# Designing a minibinder for a ParB-family partition protein

An isoleucine sits in a loop just beyond a helix of the target, offering a branched, greasy side chain to any partner. The target is a ParB/RepB/Spo0J family partition protein from Micromonospora, possibly just one domain of it. The binder is a 79-residue miniprotein with three helices.

Target sequence: MPDSTESTDQYQPPLAAVAPMRSHAVPLSSVVTHPANPRKVLNDLGELETSIREVGVIQPPVVLPASRVAAAWPAHAEKLVNAEWVVLVGARRRTAAGNVYGDDPDATLDVLVREDAIADDPLAQLDVMTAENVARSPLSPVEEARAFAEQEAAGRT

Starting binder: SKKKQRILRKFRKILKILLKKYLKFIQESFSIYVVFHSMQVAYSKIQKSNSPRVIKKLSKIFKKLLKQFLRLVKKAEAQ

Computed backbone of the complex, before any changes:
């Protein structure tokens, strides 16, 4: 057990009670943004970068195994050959962490791994990423064109 | 340090209440689980910090996450 003093906290995190999601630190370089995400350029990261410098990443990105994303997206598979994890939720946080820590080869990022059926479902992956993108800001015309192209490649009619 | 301990006691009580009341939602919804987990991360970082500025920032983040958690569980209860 770590040497946390008994006087500071009797509270035990309840994560064991909800153990179906795996949470652990991974090399930052092993985590890549989703190649089918239509949002390629992320703006307004300055405040988030300042926050990460001061307190770290609080809300871990949700990631999928890169091998399953590569299988779900054959057209993008070569982009993923050196990746272990692909971001499903939290592209802004991954990008900001890269801007803050990216020149440190030992940098890590806490992630929540999702290994359920969504990892094999390219349309479900697109739907999740689109909902996150739109909640932040509207897509540009170029990003909309990319989104339509990815939906057609994934089989949406 | 006394201010830090008051903050920790308050936030610990909140986490215990939310877990007791909403355990099923936390177990069954990835989005609710992620926000609850993030509250615990903020709490843990407060425990580890001796900087009043950092503790204040983490406390604001915890409160923002609390609001988000409550919105998500209310939405889930309505379904």
């Amino acid at each position: 057990m770590p040497d946390s003093t008994e006087s500071t906290d009797q509270y035990q995190p309840p994560l064991a009670a909800v153990a179906p999601m795996r949470s652990h630190a991974v090399p930052l370089s092993s985590v890549v943004t989703h190649p089918a995400n239509p949002r390629k350029v992320l703006n307004d990261l300055g405040e988030l970068e300042t926050s990460i410098r001061e307190v770290g990443v609080i809300q871990p990105p949700v990631v999928l195994p890169a091998s399953r994303v590569a299988a779900a997206w054959p057209a993008h598979a070569e982009k993923l050959v050196n990746a272990e994890w692909v971001v499903l939720v939290g592209a802004r946080r991954r990008t900001a962490a890269g801007n803050v820590y990216g020149d440190d080869p030992d940098a890590t990022l806490d992630v929540l791994v999702r290994e359920d059926a969504i990892a094999d479902d390219p349309l479900a992956q697109l739907d999740v990423m689109t909902a996150e993108n739109v909640a932040r800001s509207p897509l540009s015309p170029v990003e909309e064109a990319r989104a339509f192209a990815e939906q057609e490649a994934a089989g949406r009619t | 340090s006394k201010k830090k301990q008051r903050i920790l006691r308050k936030f610990r009580k909140i986490l215990k209440i939310l877990l007791k009341k909403y355990l099923k939602f936390i177990q069954e919804s990835f989005s609710i689980y992620v926000v609850f987990h993030s509250m615990q991360v903020a709490y843990s970082k407060i425990q580890k910090s001796n900087s009043p500025r950092v503790i204040k920032k983490l406390s604001k983040i915890f409160k923002k996450l609390l609001k988000q958690f409550l919105r998500l569980v209310k939405k889930a209860e309505a379904q």

All structures and binding changes here are computed, not measured in a laboratory. Each mutant is built from and compared with the reference, the best design so far. Swaps always refer to binder residues, and target residues are marked as such.

## Mutant 1

Problem: What does Q27K+F30Q+K57I, with one swap in each helix, do to the starting design?

Solution: The predicted effect is neutral, and the reference stays. K27 gives up Q27's contact with target V18, while Q30 meets target M21 and R114 as F30 does. I57 remains against target E54 and V55 but cannot keep the lysine's salt bridge. The binder repositions, making new contacts with target I58 that may offset the losses.

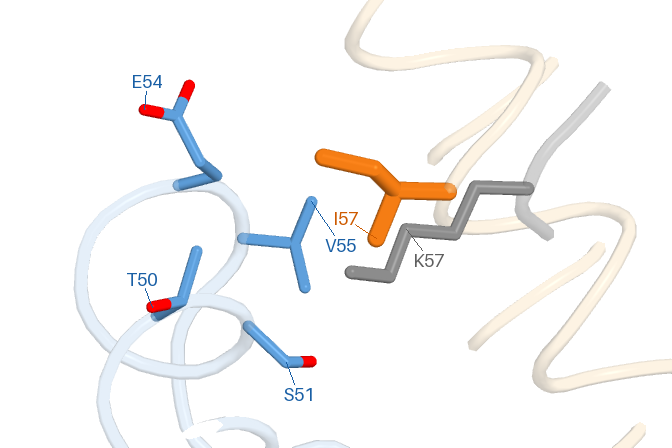
K57I beside target S51, E54 and V55, with the old side chain gray, the new one orange and target residues blue. Here and below, any dashes link polar atoms that lie close in one sampled model; the text counts only contacts that most of the models share.

## Mutant 2

Problem: How does Q27D+F30L+V34L fare?

Solution: Its predicted effect is negative. D27 lets go of target V18, and binder F36 leaves target P14. L30 keeps the phenylalanine's partners, and the larger L34 reaches target V62 as well as L112. Extra hydrophobic contact is apparently not enough, though no single swap can be blamed.

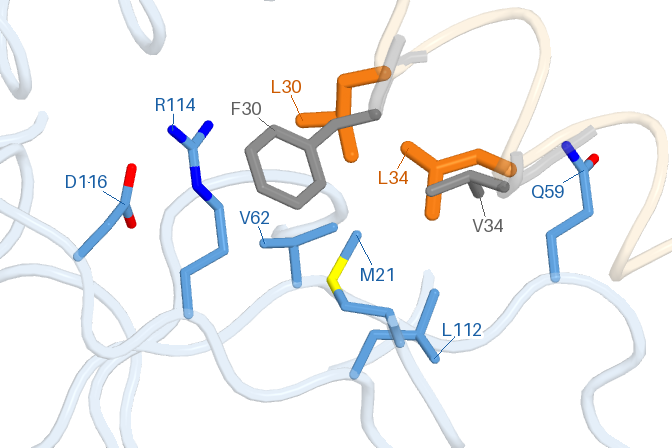
V34L and F30L among target M21, V62, L112 and R114.

## Mutant 3

Problem: What follows from F30Q+H37Y, both in helix 2?

Solution: The predicted effect is positive, and this mutant becomes the reference. Q30 stays against target M21 and R114 and now hydrogen-bonds to the arginine, which phenylalanine's side chain cannot do. Y37 keeps the histidine's contacts with target P60 and L112 and extends to S23. Either swap could contribute.

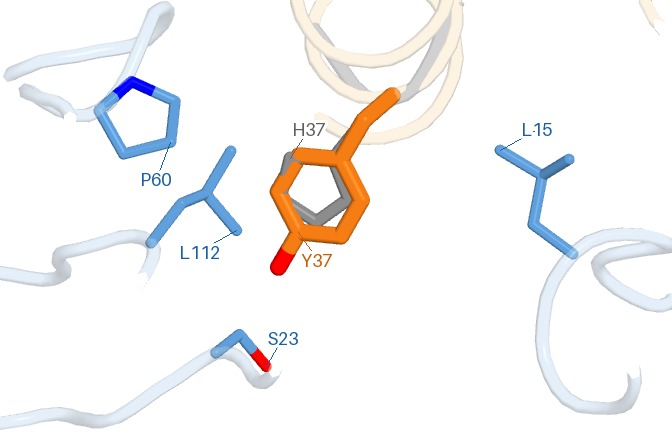
H37Y with target S23, P60 and L112.

## Mutant 4

Problem: What happens with L23K in helix 1?

Solution: Here the predicted effect is positive, so K23 is carried forward. L23 only grazes target V18, and the lysine has no lasting partner in this model. Elsewhere, binder Q30 gains target V62, while I26 and Y33 lose target P20. Lysine may suit an exposed position, but the contacts do not explain the gain.

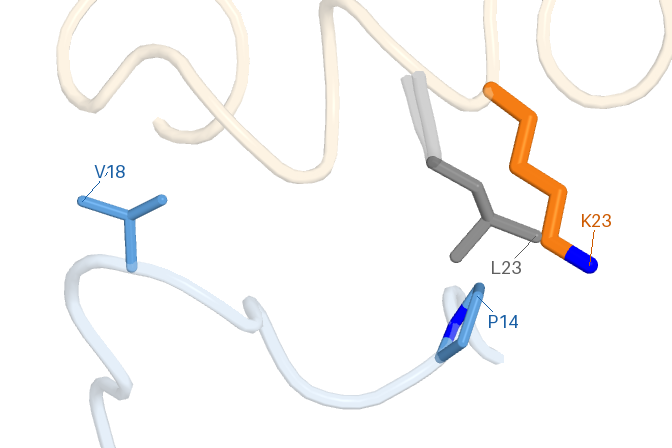
L23K near target P14 and V18.

## Mutant 5

Problem: How does Y37H+R53Y compare with the reference?

Solution: The pair has a negative predicted effect. H37 holds target P60 and L112 but falls short of S23. In helix 3, Y53 replaces the arginine's salt bridge to target E54 with a hydrogen bond and surface contact. The smaller ring, the lost charge pairing or both could be responsible.

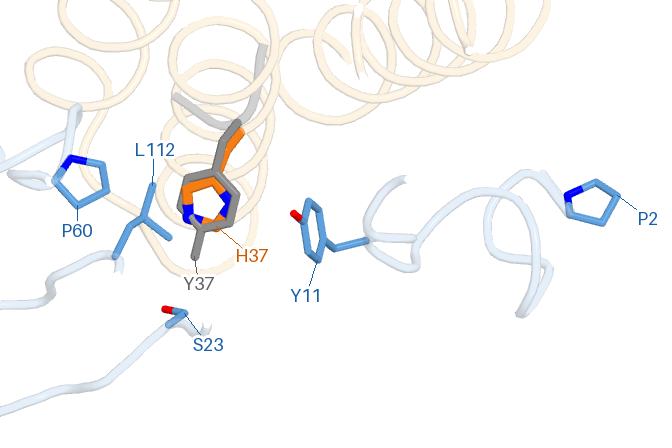
Y37H with target S23, P60 and L112.

## Mutant 6

Problem: What does S38W do in the middle of helix 2?

Solution: The predicted effect is strongly negative. The small serine nestles against target I58 and Q59. Tryptophan leaves I58, reaches target P60 and R93, and hydrogen-bonds to the P60 backbone. Meanwhile, binder Y33 loses target L112 and V34 loses target Q59, suggesting that the bulky ring spoils its neighbours' fit.

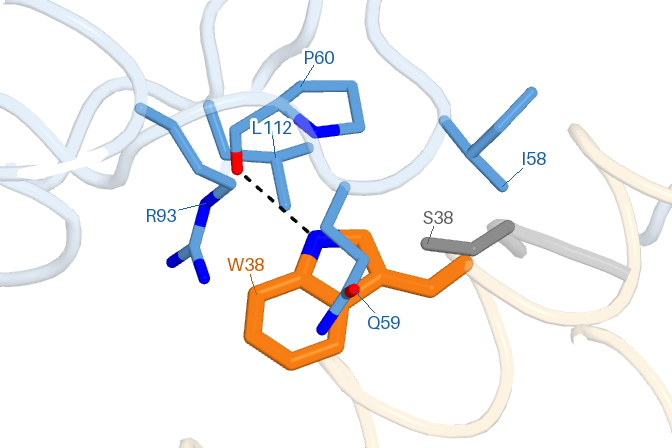
S38W among target I58, Q59, P60 and R93.

## Mutant 7

Problem: What comes of K23I+Y33R+I61S?

Solution: Together they have a strongly negative predicted effect. Neither side chain at binder position 23 engages the target here. Y33 rests on target M21 and L112, whereas R33 only brushes M21, and S61 nearly loses the isoleucine's contact with target I58. The binder moves, plausibly because polar groups replace hydrophobic surface in both helix 2 and helix 3.

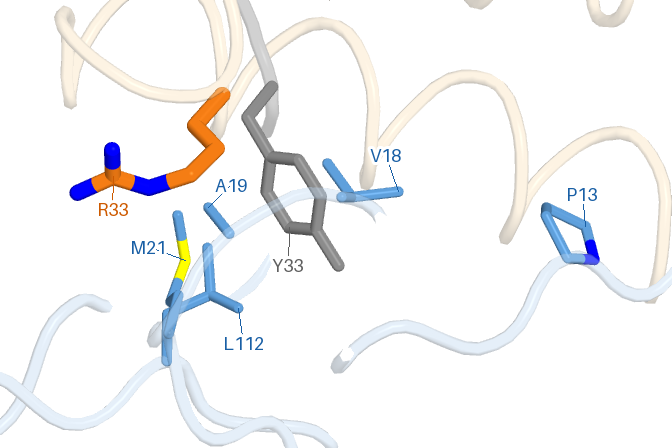
Y33R near target M21 and L112.

## Mutant 8

Problem: What does Y33V do on its own?

Solution: The predicted effect is negative. Valine merely skims target V18 and M21, where tyrosine spans M21 and L112. The binder settles differently, and its K45 loses a hydrogen bond to the target V55 backbone. Being hydrophobic seems insufficient here without the ring's size and shape.

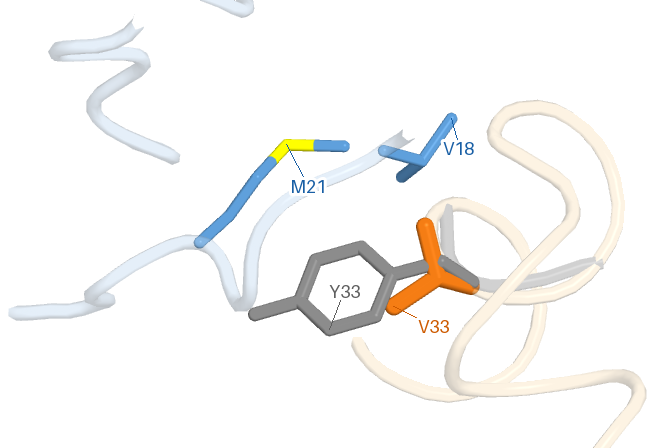
Y33V beside target V18 and M21, with the old binder laid onto the new pose.

## Mutant 9

Problem: How does L15I+Q68E+K75E, in helices 1 and 3, turn out?

Solution: The predicted effect is positive, and all three swaps enter the reference. I15 drops the leucine's contact with target Y11, E68 loses a faint touch on target Q59, and position 75 stays clear of the target. These contacts offer no explanation. The glutamates might help by tempering the binder's large positive charge, but no swap is tested alone.

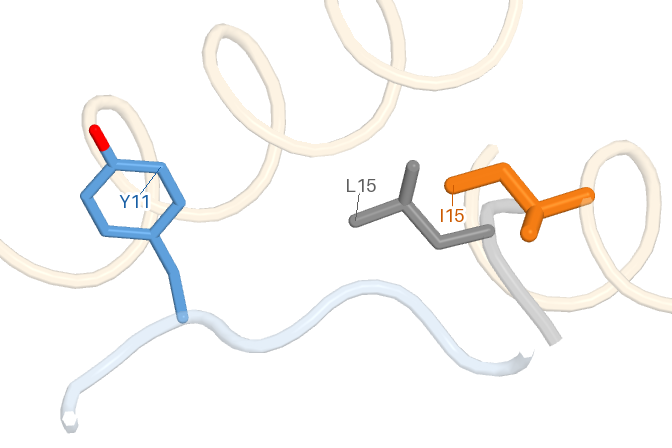
L15I near target Y11.

## Mutant 10

Problem: What is the result of Q30R+I61V?

Solution: This combination's predicted effect is negative. R30 forms a salt bridge with target D116, but gives up the glutamine's V62 contact and R114 hydrogen bond, and puts a positive charge beside that target arginine. The shorter V61 still meets target I58, and the binder's placement changes. Repulsion is a plausible cause, although the valine may share the cost.

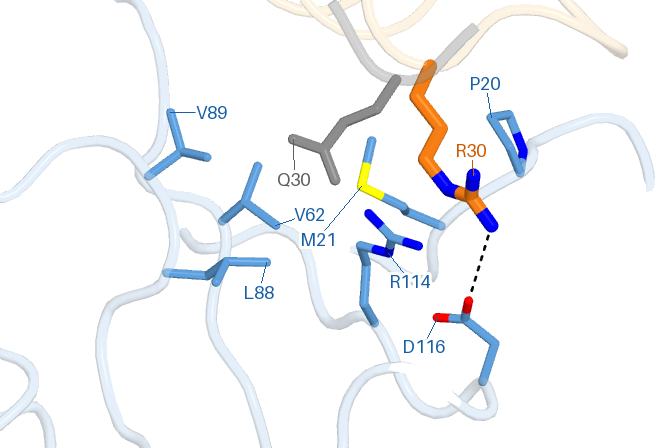
Q30R with target M21, V62, R114 and D116.

## Mutant 11

Problem: How does the reference respond to L19I+Y37F?

Solution: The predicted effect is negative. I19 loses the leucine's light touch on target P14. F37 keeps target S23, P60 and L112 but misses P13, which Y37 reaches in the current reference. The tyrosine hydroxyl may supply useful length, though the second swap leaves that uncertain.

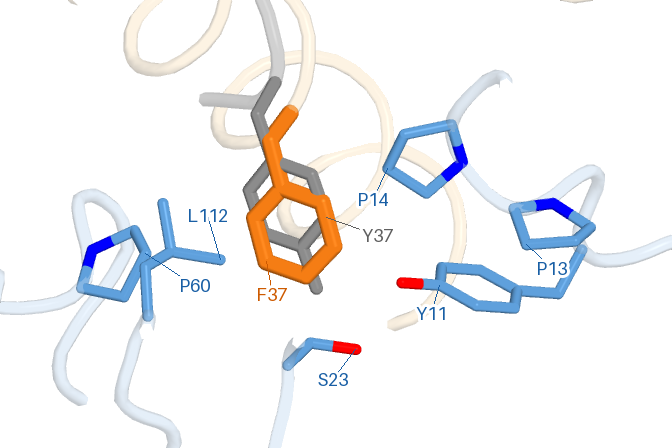
Y37F among target P13, S23, P60 and L112.

## Mutant 12

Problem: What changes with Q27F+K57H?

Solution: The predicted effect is neutral, so neither swap is kept. F27 lies against target V18, which the glutamine only skims. H57 trades the salt bridge with target E54 for hydrogen bonds to S51 and E54, while staying on V55. As in mutant 1, this salt bridge appears dispensable, at least alongside other swaps.

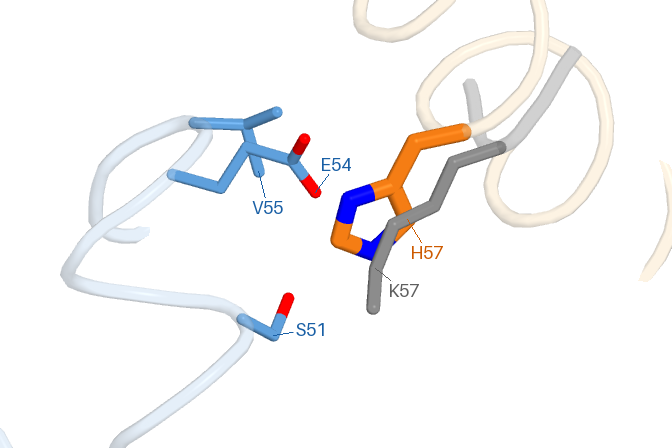
K57H beside target S51, E54 and V55.

## Mutant 13

Problem: What does Q30E do in helix 2?

Solution: Its predicted effect is negative. E30 keeps target M21 and turns the hydrogen bond with R114 into a salt bridge, but loses target V62. A charge may be costly to bury beside these nonpolar residues, which would fit both this glutamate and the earlier arginine.

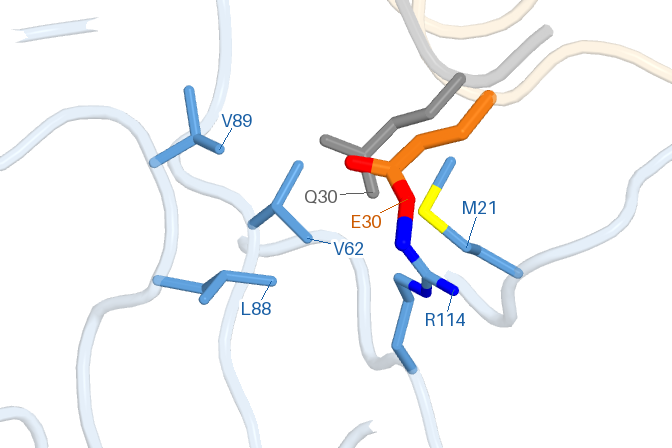
Q30E with target M21, V62 and R114.

## Mutant 14

Problem: Where does I26E+A42V+L58M lead?

Solution: The predicted effect is strongly negative, and the binder can no longer be placed reliably. In the reference, binder I26 has no persistent target partner, A42 lightly touches target I58, and L58 leans on target V55. Crowding or disturbed helix packing is possible, but without trustworthy new contacts the cause stays open.

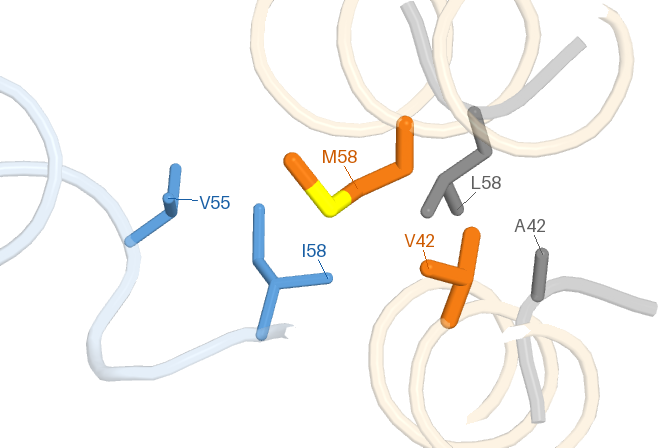
L58M and A42V near target V55 and I58.

## Mutant 15

Problem: How does K45F in helix 2 fare?

Solution: The swap has a strongly negative predicted effect. K45 does two jobs, lying against target I58 and hydrogen-bonding to the target V55 backbone. Phenylalanine keeps the I58 contact but has no side-chain donor, so the missing hydrogen bond is the likeliest cause.

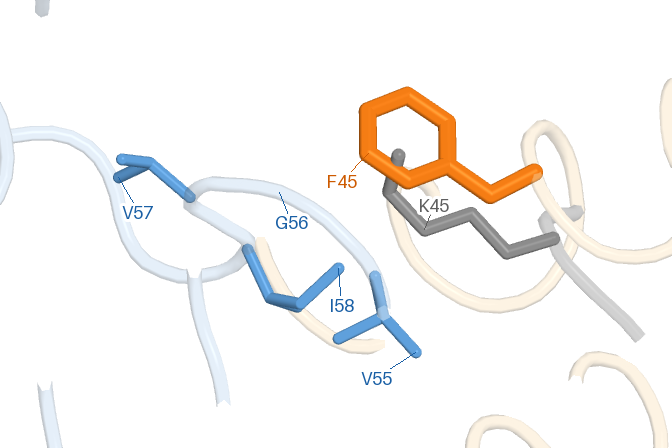
K45F beside target V55 and I58.

## Mutant 16

Problem: What follows from L19Y+Y33R+V34A?

Solution: The predicted effect is strongly negative. Y19 finds target V18, and R33 runs along target V18 to M21 but abandons L112. A34 loses the valine's contact with target Q59. As the binder reorients, the hydrogen bond from its K45 also disappears. The swaps cannot be separated, but every replacement tried for Y33 loses target L112 and moves the binder.

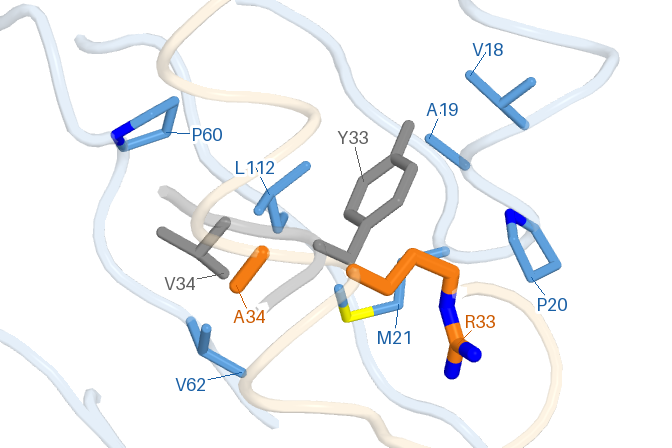
Y33R and V34A with target V18, P20, M21 and L112.

## Mutant 17

Problem: What does Y37H do by itself?

Solution: The predicted effect is negative. Histidine retains target P60 and L112 but reaches neither P13 nor S23. This isolates the value of tyrosine, probably through its longer reach, and supports a role for position 37 in mutants 3 and 5.

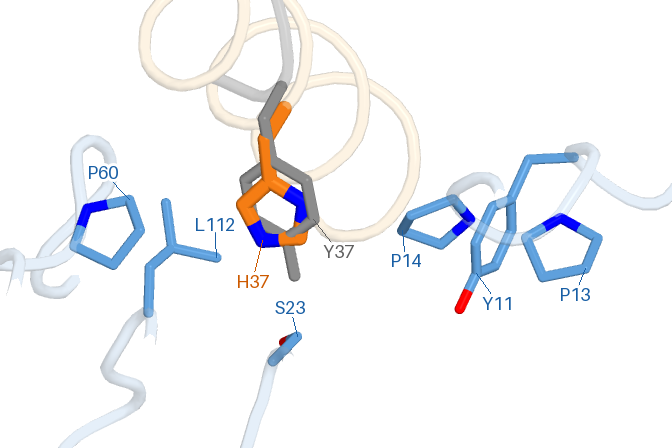
Y37H among target P13, S23, P60 and L112.

## The best design

The best design overall is mutant 9, which carries L15I+L23K+F30Q+H37Y+Q68E+K75E. Relative to the start, the predicted effect is strongly positive, and the interface is modelled with confidence. In this model, binder K23 also contacts target L15.

Final binder: SKKKQRILRKFRKIIKILLKKYKKFIQESQSIYVVFYSMQVAYSKIQKSNSPRVIKKLSKIFKKLLKEFLRLVKEAEAQ

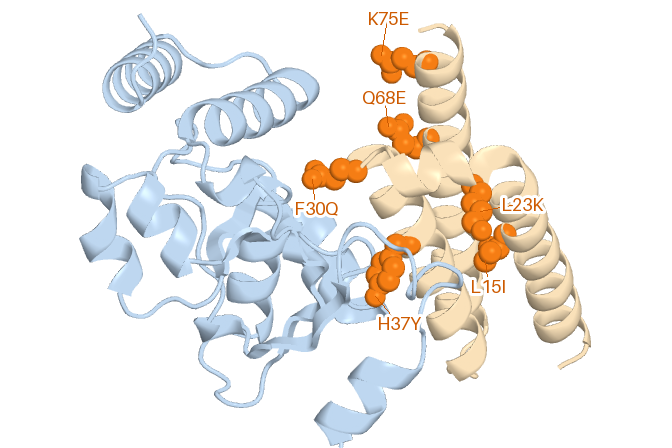
The final complex, with the target pale blue, the binder pale orange and side chains that differ from the start as orange spheres.

## What this target wants

The predictions favor an interface carried by binder helix 2. They prefer tyrosine at 33, across target M21 and L112, and at 37, reaching target P13, S23, P60 and L112. Position 30 does best with neutral glutamine, which hydrogen-bonds to target R114 without bringing a charge next to M21 and V62. Position 38 appears to need a small side chain, and position 45 a long donor such as lysine for the target V55 backbone.

Hydrophobic binder residues V41, L58 and I61 cover target V55 and I58, although none is tested alone. Binder R53 and K57 pair with target E54, with position 57 seemingly tolerant of change. Lysine at 23 and the combination of I15, E68 and E75 are favored for reasons the contacts leave unclear.

The predictions argue against charge at 30, loss of either tyrosine, great bulk at 38 and loss of the donor at 45. A new salt bridge or extra contact is not necessarily a gain when it costs the fit already there.